Scientist: The surface our binder covers is a run of exposed strands rich in aromatic and greasy side chains, with charged residues scattered among them and loops along the edges. It belongs to a DUF1850 domain-containing protein from Bacillota, and the binder is a minibinder of 64 residues.

Target sequence: MKGKTRILACLALPFAIGLLFWWHWAGRTVLRIRDYQTGKIYVEYPAGPGDRLFFGWIHSLEHIHWHEYFHVAPDNSLVLDTISFPAFGAGIPENRGKKTWIDEKGNIYMDQIDQVFPRIDWLNSHYATREIRINDQLLTSGRLLPEHTRLTLIIEKRGYFDGRLEETLCSSGLRRFLPGSRQ

Starting design: MFEKDVEKVVKFFKKLSKGMKKALLKDPDFLFNFLLRIGQLDKVPSPEEQEKFLKILKEELEKE

Computed backbone of the complex, before any changes:
């Protein structure tokens, strides 16, 4: 007998395949909209570097439109590229862009802002948060999210037990936790 | 820190037309989101902070 055990190969290969599959699945990058305080996930959608985000806002009384354009950077942060809004009488917000121009309708565009956000936080409004788009496709809107709630949008990697374990424990009532985990 | 944010916003509001000031103050959810994105607020205020912020802002603008 030469000590070569096909048993080791038979166990090692399925284990290695399982680890690679778990690594691939756990490493996926997604967009999540979370409750700012509780961390509850309201929206999860595939996303990563190079994707573009759009937030459309509207004022309830004056119907003032305000648009925000972001992209996802290689480190999964969110970079504000452009904001646009109508002129505010004599007052214009301090110019944060390197290129500012006005379209034929009088809307001001501040381009090349290049401000980095680790996440996008907002106060959700069923009316004012008109729409949120990714790559020009509707992702969600304020009407589909809780009213007057602080929300955050972040690009992050999925964890193997991310959200599912918390949800399972909460629904089972086992908040105090598993004795083996704490000692 | 809270008072510093209000001071910055008051300076910004003084540059706005009277109608725009009134409109923004009538829709606080729109206002706070706008201020967050243009860098006049550092964090999303809690409901209590929103009430205090709006009270102070209105008082400072009435001194005009």
């Amino acid at each position: 007998m030469k000590g070569k055990t096909r048993i080791l190969a038979c166990l090692a290969l399925p284990f290695a395949i399982g680890l690679l599959f778990w690594w691939h699945w756990a490493g996926r990058t997604v967009l999540r909209i979370r409750d700012y305080q509780t961390g509850k996930i309201y929206v999860e959608y595939p996303a990563g570097p190079g994707d573009r985000l759009f937030f459309g806002w509207i004022h309830s009384l004056e119907h003032i439109h305000w648009h925000e354009y972001f992209h996802v950077a290689p480190d999964n942060s969110l970079v504000l590229d452009t904001i646009s809004f109508p002129a505010f009488g004599a007052g214009i917000p301090e110019n944060r862009g390197k290129k500012t121009w006005i379209d034929e309708k009088g809307n001001i565009y501040m381009d090349q802002i290049d401000q980095v956000f680790p996440r996008i936080d907002w106060l959700n409004s069923h009316y004012a948060t008109r729409e949120i788009r990714i790559n020009d496709q509707l992702l969600t809107s304020g009407r589909l999210l809780p009213e007057h709630t602080r929300l955050t949008l972040i690009i992050e990697k999925r964890g193997y037990f991310d959200g599912r374990l918390e949800e399972t424990l909460c629904s089972s009532g086992l908040r105090r936790f598993l004795p083996g985990s704490r000692q | 820190m809270f008072e510093k944010d209000v001071e910055k916003v008051v300076k910004f509001f003084k540059k706005l037309s009277k109608g725009m000031k009134k409109a923004l103050l009538k829709d606080p959810d729109f206002l706070f989101n706008f201020l967050l994105r243009i860098g006049q607020l550092d964090k999303v205020p809690s409901p209590e902070e929103q009430e205090k912020f709006l009270k102070i802002l209105k008082e400072e603008l009435e001194k005009e």

Everything we say about structure or binding here comes from computational prediction, not from measurement. The starting design is the first incumbent, and each step is judged against whichever design holds that place. Take Arg37→Lys, in the binder's helix 3. Is it predicted to improve or worsen binding to the target?

Colleague: To worsen it, by a large margin, so the starting design stays the incumbent. Arg37 lies across the target's Trp66 and Glu68, forms a salt bridge with Glu68, and its side chain hydrogen-bonds to the backbone of Asp121. With Lys37, the model no longer places the residue with confidence. Lysine keeps the positive charge, so charge alone is probably not enough here; arginine's larger, flatter head group may matter too.

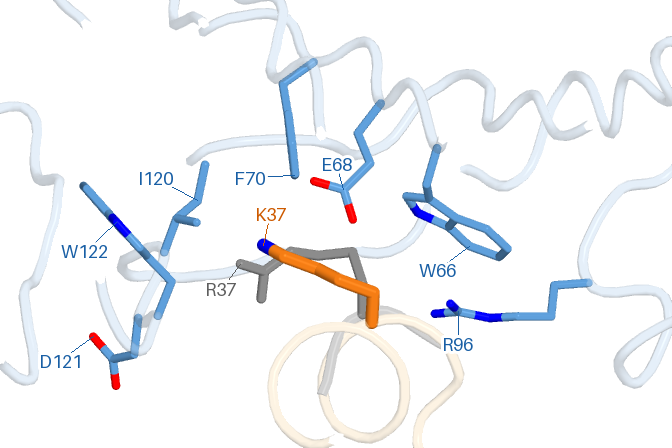
Close-up of Arg37→Lys with the target's Trp66, Glu68, Arg96 and Asp121 among the residues drawn; the old side chain is gray, the new one orange and the target's residues blue. In every panel, a dashed line is a polar contact in that particular model; the discussion ignores those that don't recur across predictions.

Scientist: The next step makes three replacements at once: Ala23→Ile in helix 2, and Phe30→Tyr and Leu36→Met in helix 3. Does this variant outperform the incumbent in predicted binding?

Colleague: Yes, it is predicted to outperform it plainly, and it becomes the new incumbent. Residue 23 keeps its backbone hydrogen bond to the target's His59 and its contact with Glu62, while the larger isoleucine also touches His59. Phe30 already sits against Trp57, Ile58, His59 and Trp66; Tyr30 keeps all four, adds Ile64, and its side chain hydrogen-bonds to the backbone of Ile64. Leu36 has only a marginal contact with Asp121, whereas Met36 rests on Trp122. All three sites gain contact, but the step can't say which replacement earns the improvement.

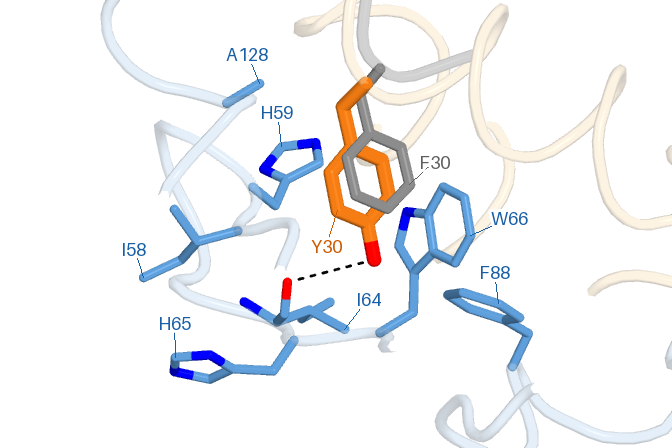
Close-up of Phe30→Tyr with the target's Ile58, His59, Ile64 and Trp66 among the residues drawn.

Scientist: Now Phe34→Tyr, also in helix 3. Is binding expected to be preserved?

Colleague: No, it is predicted to be much reduced, and the incumbent stays. Phe34 nestles among three aromatic residues of the target, Trp66, Phe85 and Phe88. The modelled position of Tyr34 is not reliable. The replacement adds little more than a hydroxyl, so a likely reason is that this greasy pocket has no good place for a polar group.

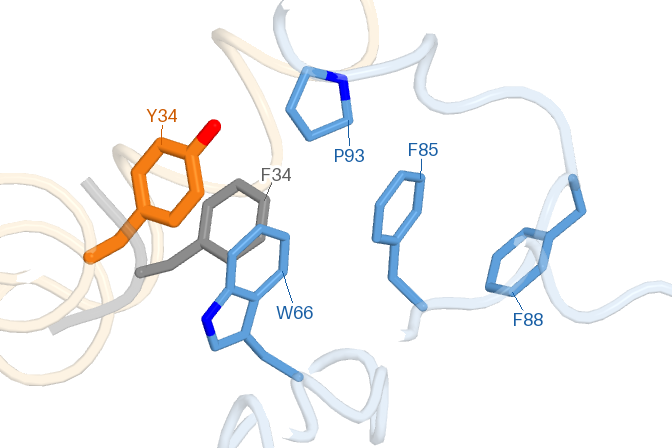
Close-up of Phe34→Tyr with the target's Trp66, Phe85, Phe88 and Pro93.

Scientist: Back to position 37, with Arg37→Gln. Does the model expect better or worse binding?

Colleague: Worse, and by a lot; the incumbent is unchanged. In the incumbent, Arg37 has the contacts I described, and its backbone also hydrogen-bonds to the target's Arg96. Gln37 gets no trustworthy placement. Glutamine is polar but uncharged, so it can't form the salt bridge with Glu68, which probably contributes to the loss.

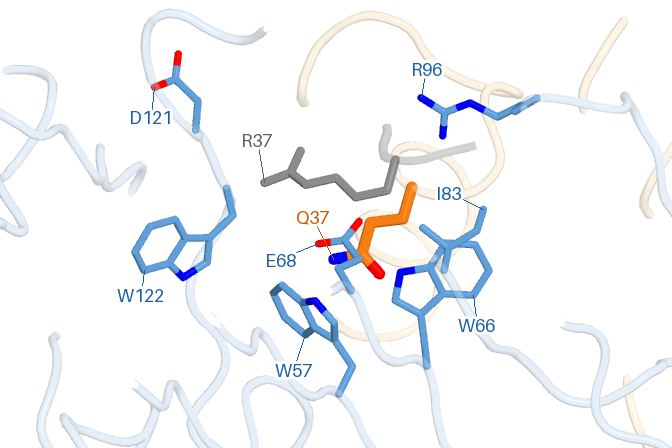
Close-up of Arg37→Gln with the target's Trp66, Glu68, Arg96 and Asp121 among the residues drawn.

Scientist: Then Tyr30→Arg, in the middle of helix 3. Does it outperform the incumbent on prediction?

Colleague: No, it is predicted to underperform badly, so Tyr30 stays. That tyrosine touches Trp57, Ile58, His59, Ile64 and Trp66 on the target and hydrogen-bonds through its side chain to the backbone of Ile64. Arg30 has no dependable modelled pose. The likely problem is a charged, non-aromatic chain in place of an aromatic ring on a largely greasy patch.

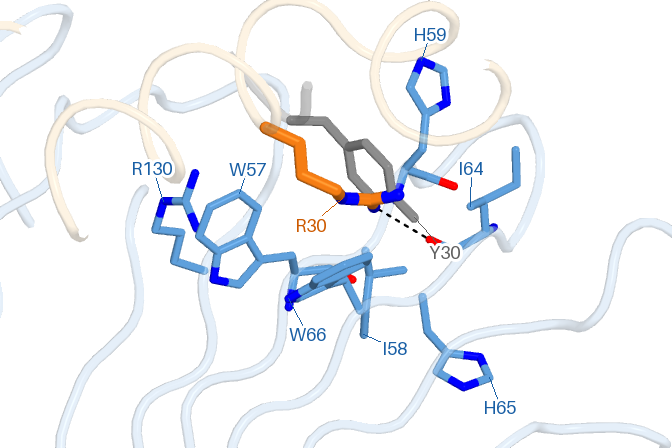
Close-up of Tyr30→Arg with the target's Trp57, Ile58, His59, Ile64 and Trp66 among the residues drawn.

Scientist: What about Arg37→Met? Is predicted binding preserved with a long but uncharged side chain?

Colleague: No, it's sharply reduced, and Arg37 remains in the incumbent. This variant is informative because the methionine is placed. Met37 still lies against the target's Trp66 and Glu68, picks up Ile83, and keeps the backbone hydrogen bond to Arg96. What disappears is the salt bridge with Glu68 and the side chain's hydrogen bond to the backbone of Asp121. Nearby, the binder's Asn33 gains Trp66 while Tyr30 loses Trp57. Greasy contact apparently can't make up for the lost polar ones.

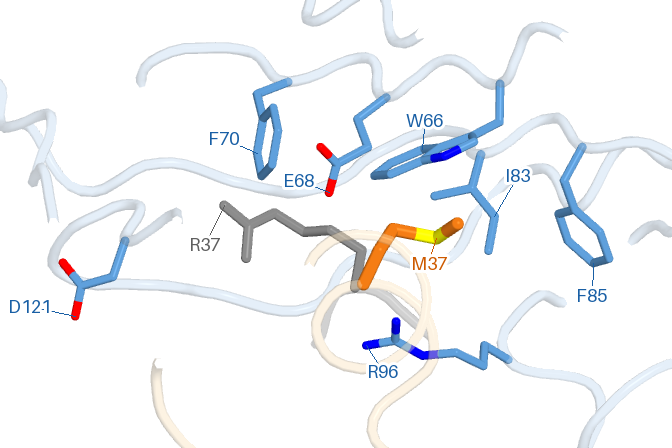
Close-up of Arg37→Met with the target's Trp66, Glu68, Ile83, Arg96 and Asp121 among the residues drawn.

Scientist: Another combined step: Asp27→Ile in the loop before helix 3, Tyr30→Ser in that helix, and Val44→Ile in a later loop. Is it predicted to improve binding or worsen it?

Colleague: It is predicted to worsen it greatly, and the incumbent holds. Asp27 touches the target's His59 and hydrogen-bonds to Ser60, both to its side chain and to its backbone. Tyr30 has the broad contacts already described, and Val44 touches Tyr36, Asp121, Leu123 and Arg150. None of the three new residues is placed confidently. Isoleucine can't replace aspartate's hydrogen bonds and serine is far smaller than tyrosine, so either could hurt, but the step doesn't separate them or clear Val44→Ile.

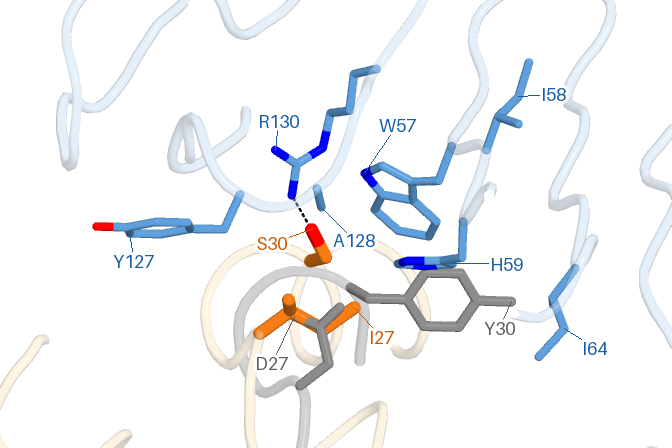
Close-up of Tyr30→Ser and Asp27→Ile with the target's Trp57, Ile58, His59 and Ile64 among the residues drawn.

Scientist: And Phe12→Lys in helix 1, together with Tyr30→Phe and Arg37→Lys in helix 3? Would this variant be expected to outperform the incumbent?

Colleague: No, it is expected to fall far short, so none of the three is carried forward. Phe12 rests on the target's Pro93, and the roles of Tyr30 and Arg37 are as before. All three new residues lack a confident pose. Arg37→Lys was also strongly unfavorable by itself in the starting design, so it may account for much of the drop. That leaves the effects of Phe12→Lys and Tyr30→Phe unresolved.

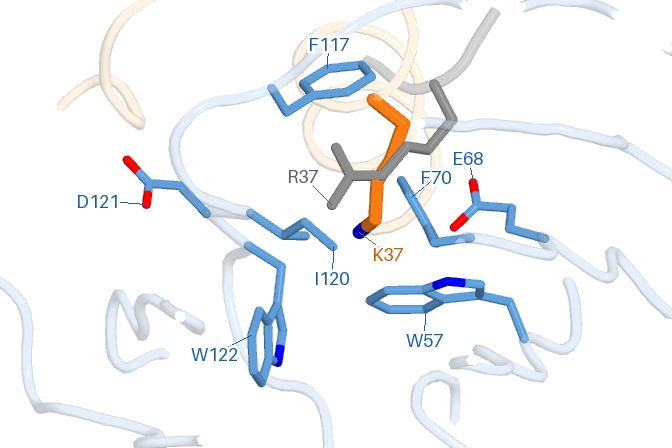
Close-up of Arg37→Lys in the combined variant, with the target's Trp57, Glu68, Asp121 and Trp122 among the residues drawn.

Scientist: Asp29→Ala is next, near the start of helix 3. Is predicted binding preserved there?

Colleague: No, it's reduced, plainly though not drastically, and the incumbent keeps Asp29. The aspartate touches the target's Leu123 and Ser125 and hydrogen-bonds to His148, although it also sits near Glu147, which carries the same charge. Ala29 escapes that clash of charges but only grazes Leu123 and Ser125. Elsewhere, Ile23 gains Ile64 and Asn33 gains Trp122, while Phe34 loses Phe85. The simplest reading is that alanine is too small to fill the site.

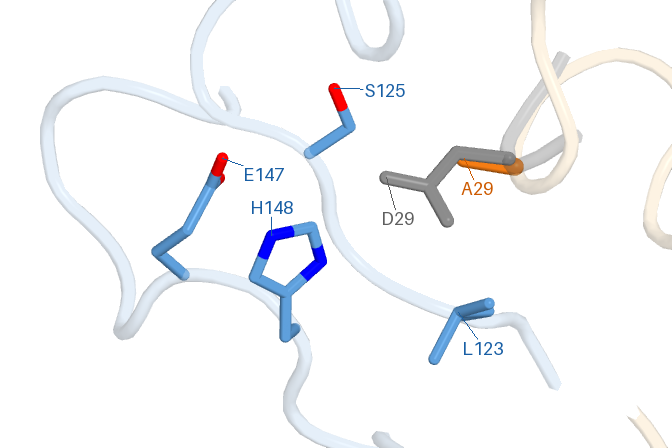
Close-up of Asp29→Ala with the target's Leu123, Ser125, Glu147 and His148.

Scientist: Now Gly39→Phe, at the far end of helix 3. Better or worse predicted binding?

Colleague: Better, by a plain margin, and it becomes the incumbent. Gly39 has hardly any contact, just a brush with the target's Arg96. Phe39 reaches Pro93 and Glu94. Its neighbors gain as well: Ile38 now touches Ile83 and Phe85, and Gln40 touches Arg96. This is a single replacement, so the predicted gain belongs to it, probably because a large aromatic ring covers surface that glycine leaves bare.

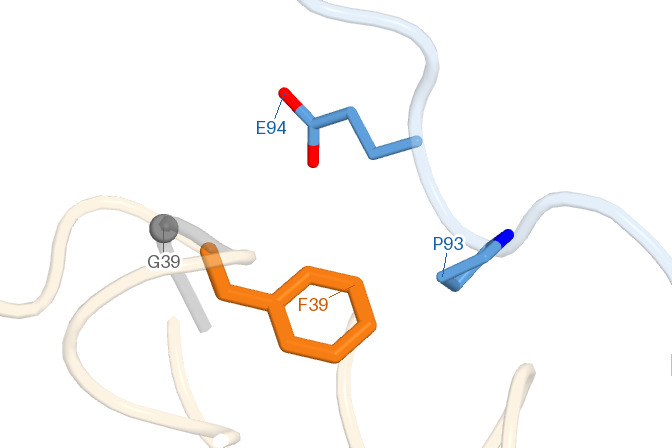
Close-up of Gly39→Phe with the target's Pro93 and Glu94.

Scientist: Right beside it, in the loop after helix 3, is Gln40→Arg. Does that outperform the new incumbent on prediction?

Colleague: No, it is predicted to underperform heavily, and Gln40 stays. The glutamine touches the target's Arg96 and Gln115, while Arg40 can't be placed with confidence. It does bring a second positive charge close to Arg96, but the contacts don't show whether that causes so large a drop.

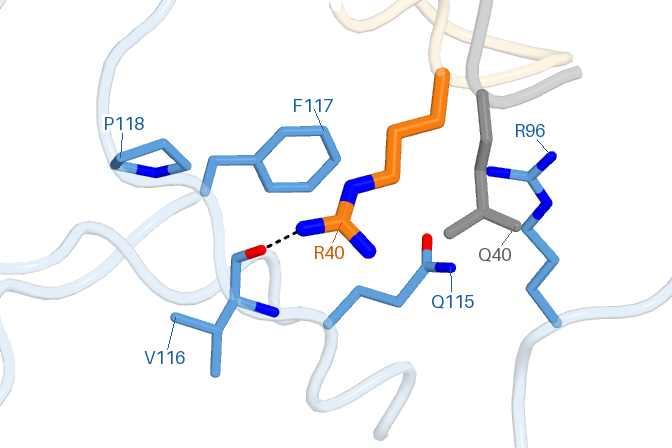
Close-up of Gln40→Arg with the target's Arg96 and Gln115 among the residues drawn.

Scientist: Asp27→Tyr tests the loop before helix 3 on its own. Is binding preserved in the model?

Colleague: No, it's much reduced, and the incumbent is unchanged. Asp27 has its contact with the target's His59 and its two hydrogen bonds to Ser60 at stake, and the model has no firm position for Tyr27. A bulky ring in place of a small, charged side chain probably doesn't suit this spot.

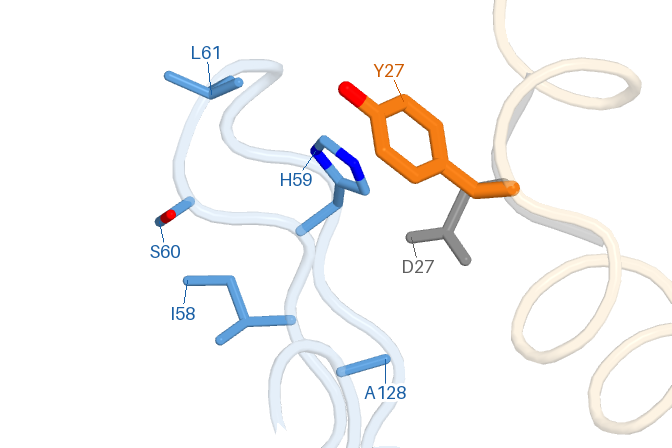
Close-up of Asp27→Tyr with the target's Ile58, His59, Ser60 and Leu61 among the residues drawn.

Scientist: In helix 1, Phe12→Tyr keeps the ring. Should we expect it to improve binding or worsen it?

Colleague: Worsen it, again by a large predicted margin, so Phe12 remains. In the incumbent it lies against the target's Ala90 and Pro93, both nonpolar. Tyr12 has no confident placement. The added hydroxyl is the obvious suspect, since these neighbors offer a polar group little.

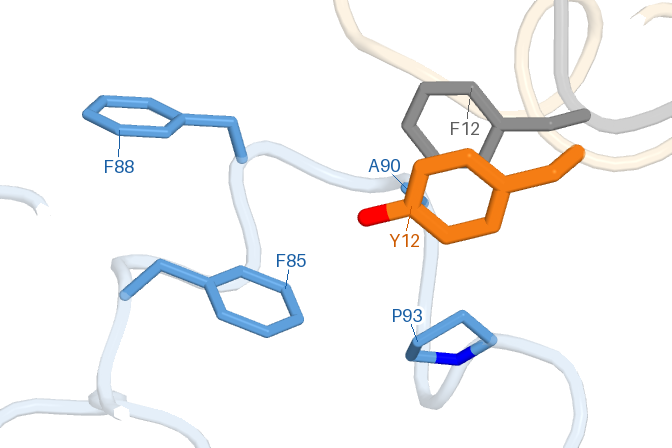
Close-up of Phe12→Tyr with the target's Phe85, Phe88, Ala90 and Pro93.

Scientist: Phe34→Ala cuts that side chain right back. Does the variant outperform the incumbent in the predictions?

Colleague: No, it underperforms by a large predicted margin, and Phe34 stays. Ala34 still touches the target's Trp66 but loses Phe85 and Phe88. Ile38 gains Trp66, yet Leu16 loses Ala90, Asp29 loses Leu123, and Tyr30 loses its hydrogen bond to the backbone of Ile64. The small side chain probably leaves a gap among the target's aromatic residues.

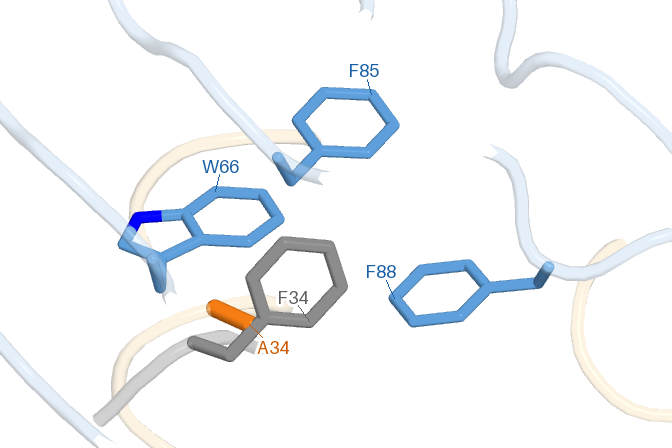
Close-up of Phe34→Ala with the target's Trp66, Phe85 and Phe88.

Scientist: Position 29 again, this time Asp29→Leu. Is predicted binding preserved?

Colleague: Preserved and plainly improved; this is the new incumbent. Leu29 keeps contact with the target's Leu123 and Ser125 and now rests on His148 too. It gives up aspartate's hydrogen bond to His148, but the binder's Gln50 forms one to the same residue, and Phe32 gains Leu123. A greasy side chain large enough to fill the site, without a negative charge near Glu147, seems to suit it.

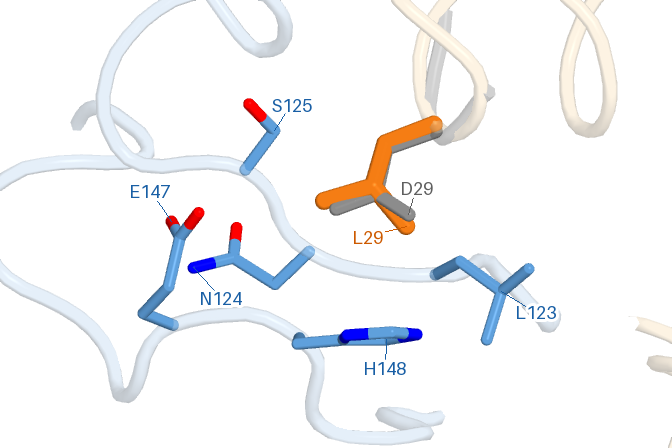
Close-up of Asp29→Leu with the target's Leu123, Ser125, Glu147 and His148 among the residues drawn.

Scientist: If removing the negative charge helps, Leu29→Lys puts a positive one near Glu147. Is that predicted to help or hurt?

Colleague: To hurt, severely, and Leu29 stays in the incumbent. Lys29 loses the confident placement that leucine has against the target's Leu123, Ser125 and His148. An opposite charge near Glu147 evidently isn't enough in the model; losing a greasy side chain may be the larger cost.

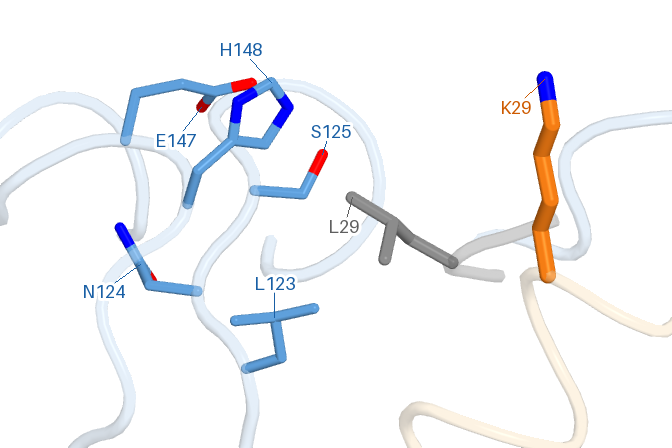
Close-up of Leu29→Lys with the target's Leu123, Ser125, Glu147 and His148 among the residues drawn.

Scientist: And Gln40→Lys, a different positive charge beside Arg96. Does it outperform the incumbent?

Colleague: No, the two are predicted to perform alike, so the incumbent keeps Gln40. Lys40 holds the contact with the target's Arg96 and adds Gln115, and the backbone of Ile38 gains a hydrogen bond to Arg96. Those extras bring no predicted benefit. They also suggest that positive charge alone doesn't explain the poor result for Arg40.

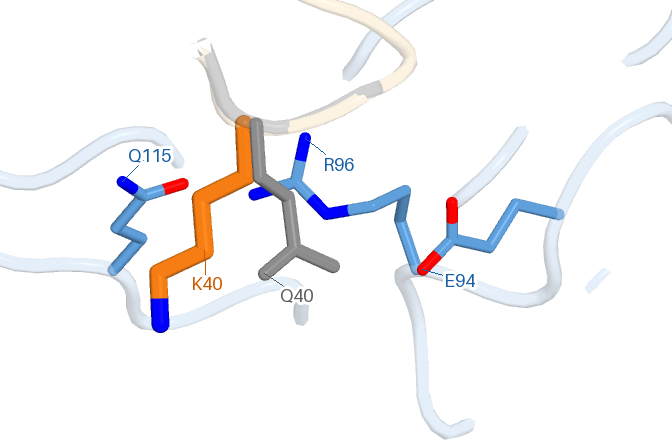
Close-up of Gln40→Lys with the target's Glu94, Arg96 and Gln115.

Scientist: So which design is the best overall?

Colleague: The incumbent with Leu29. It differs from the starting design by Ala23→Ile, Asp29→Leu, Phe30→Tyr, Leu36→Met and Gly39→Phe, and is predicted to bind far better, with a confidently modelled interface.

Final design: MFEKDVEKVVKFFKKLSKGMKKILLKDPLYLFNFLMRIFQLDKVPSPEEQEKFLKILKEELEKE

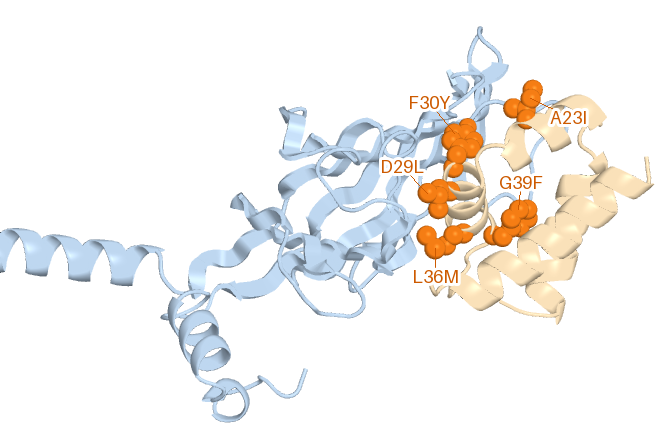
The whole final complex, with the target pale blue, the binder pale orange and the side chains that differ from the start shown as orange spheres.

Scientist: What does this target want from a binder, then?

Colleague: The predictions favor a helix 3 that combines greasy bulk with one well-anchored charge. Position 37 should be arginine, facing the target's Trp66 and Glu68: lysine, glutamine and methionine all fare much worse. Position 34 wants phenylalanine among Trp66, Phe85 and Phe88, since both a hydroxyl and a cut to alanine are costly. Position 30 favors an aromatic ring and disfavors arginine; serine fails only in company, and tyrosine's edge over phenylalanine is never isolated.

At position 29, leucine beats aspartate, alanine does worse than aspartate, and lysine is a poor substitute for leucine. At position 39, phenylalanine beats glycine by covering Pro93 and Glu94.

Outside that helix, keep phenylalanine at position 12, against Ala90 and Pro93, and aspartate at 27, where it hydrogen-bonds to Ser60. Position 40 accepts glutamine or lysine, but not arginine. Isoleucine at 23 and methionine at 36 belong to a helpful combination, so their separate worth is unknown.

What to avoid is polar groups added to the greasy contacts at 12 and 34, small side chains at 29 and 34, and any swap that costs Arg37 its polar partners.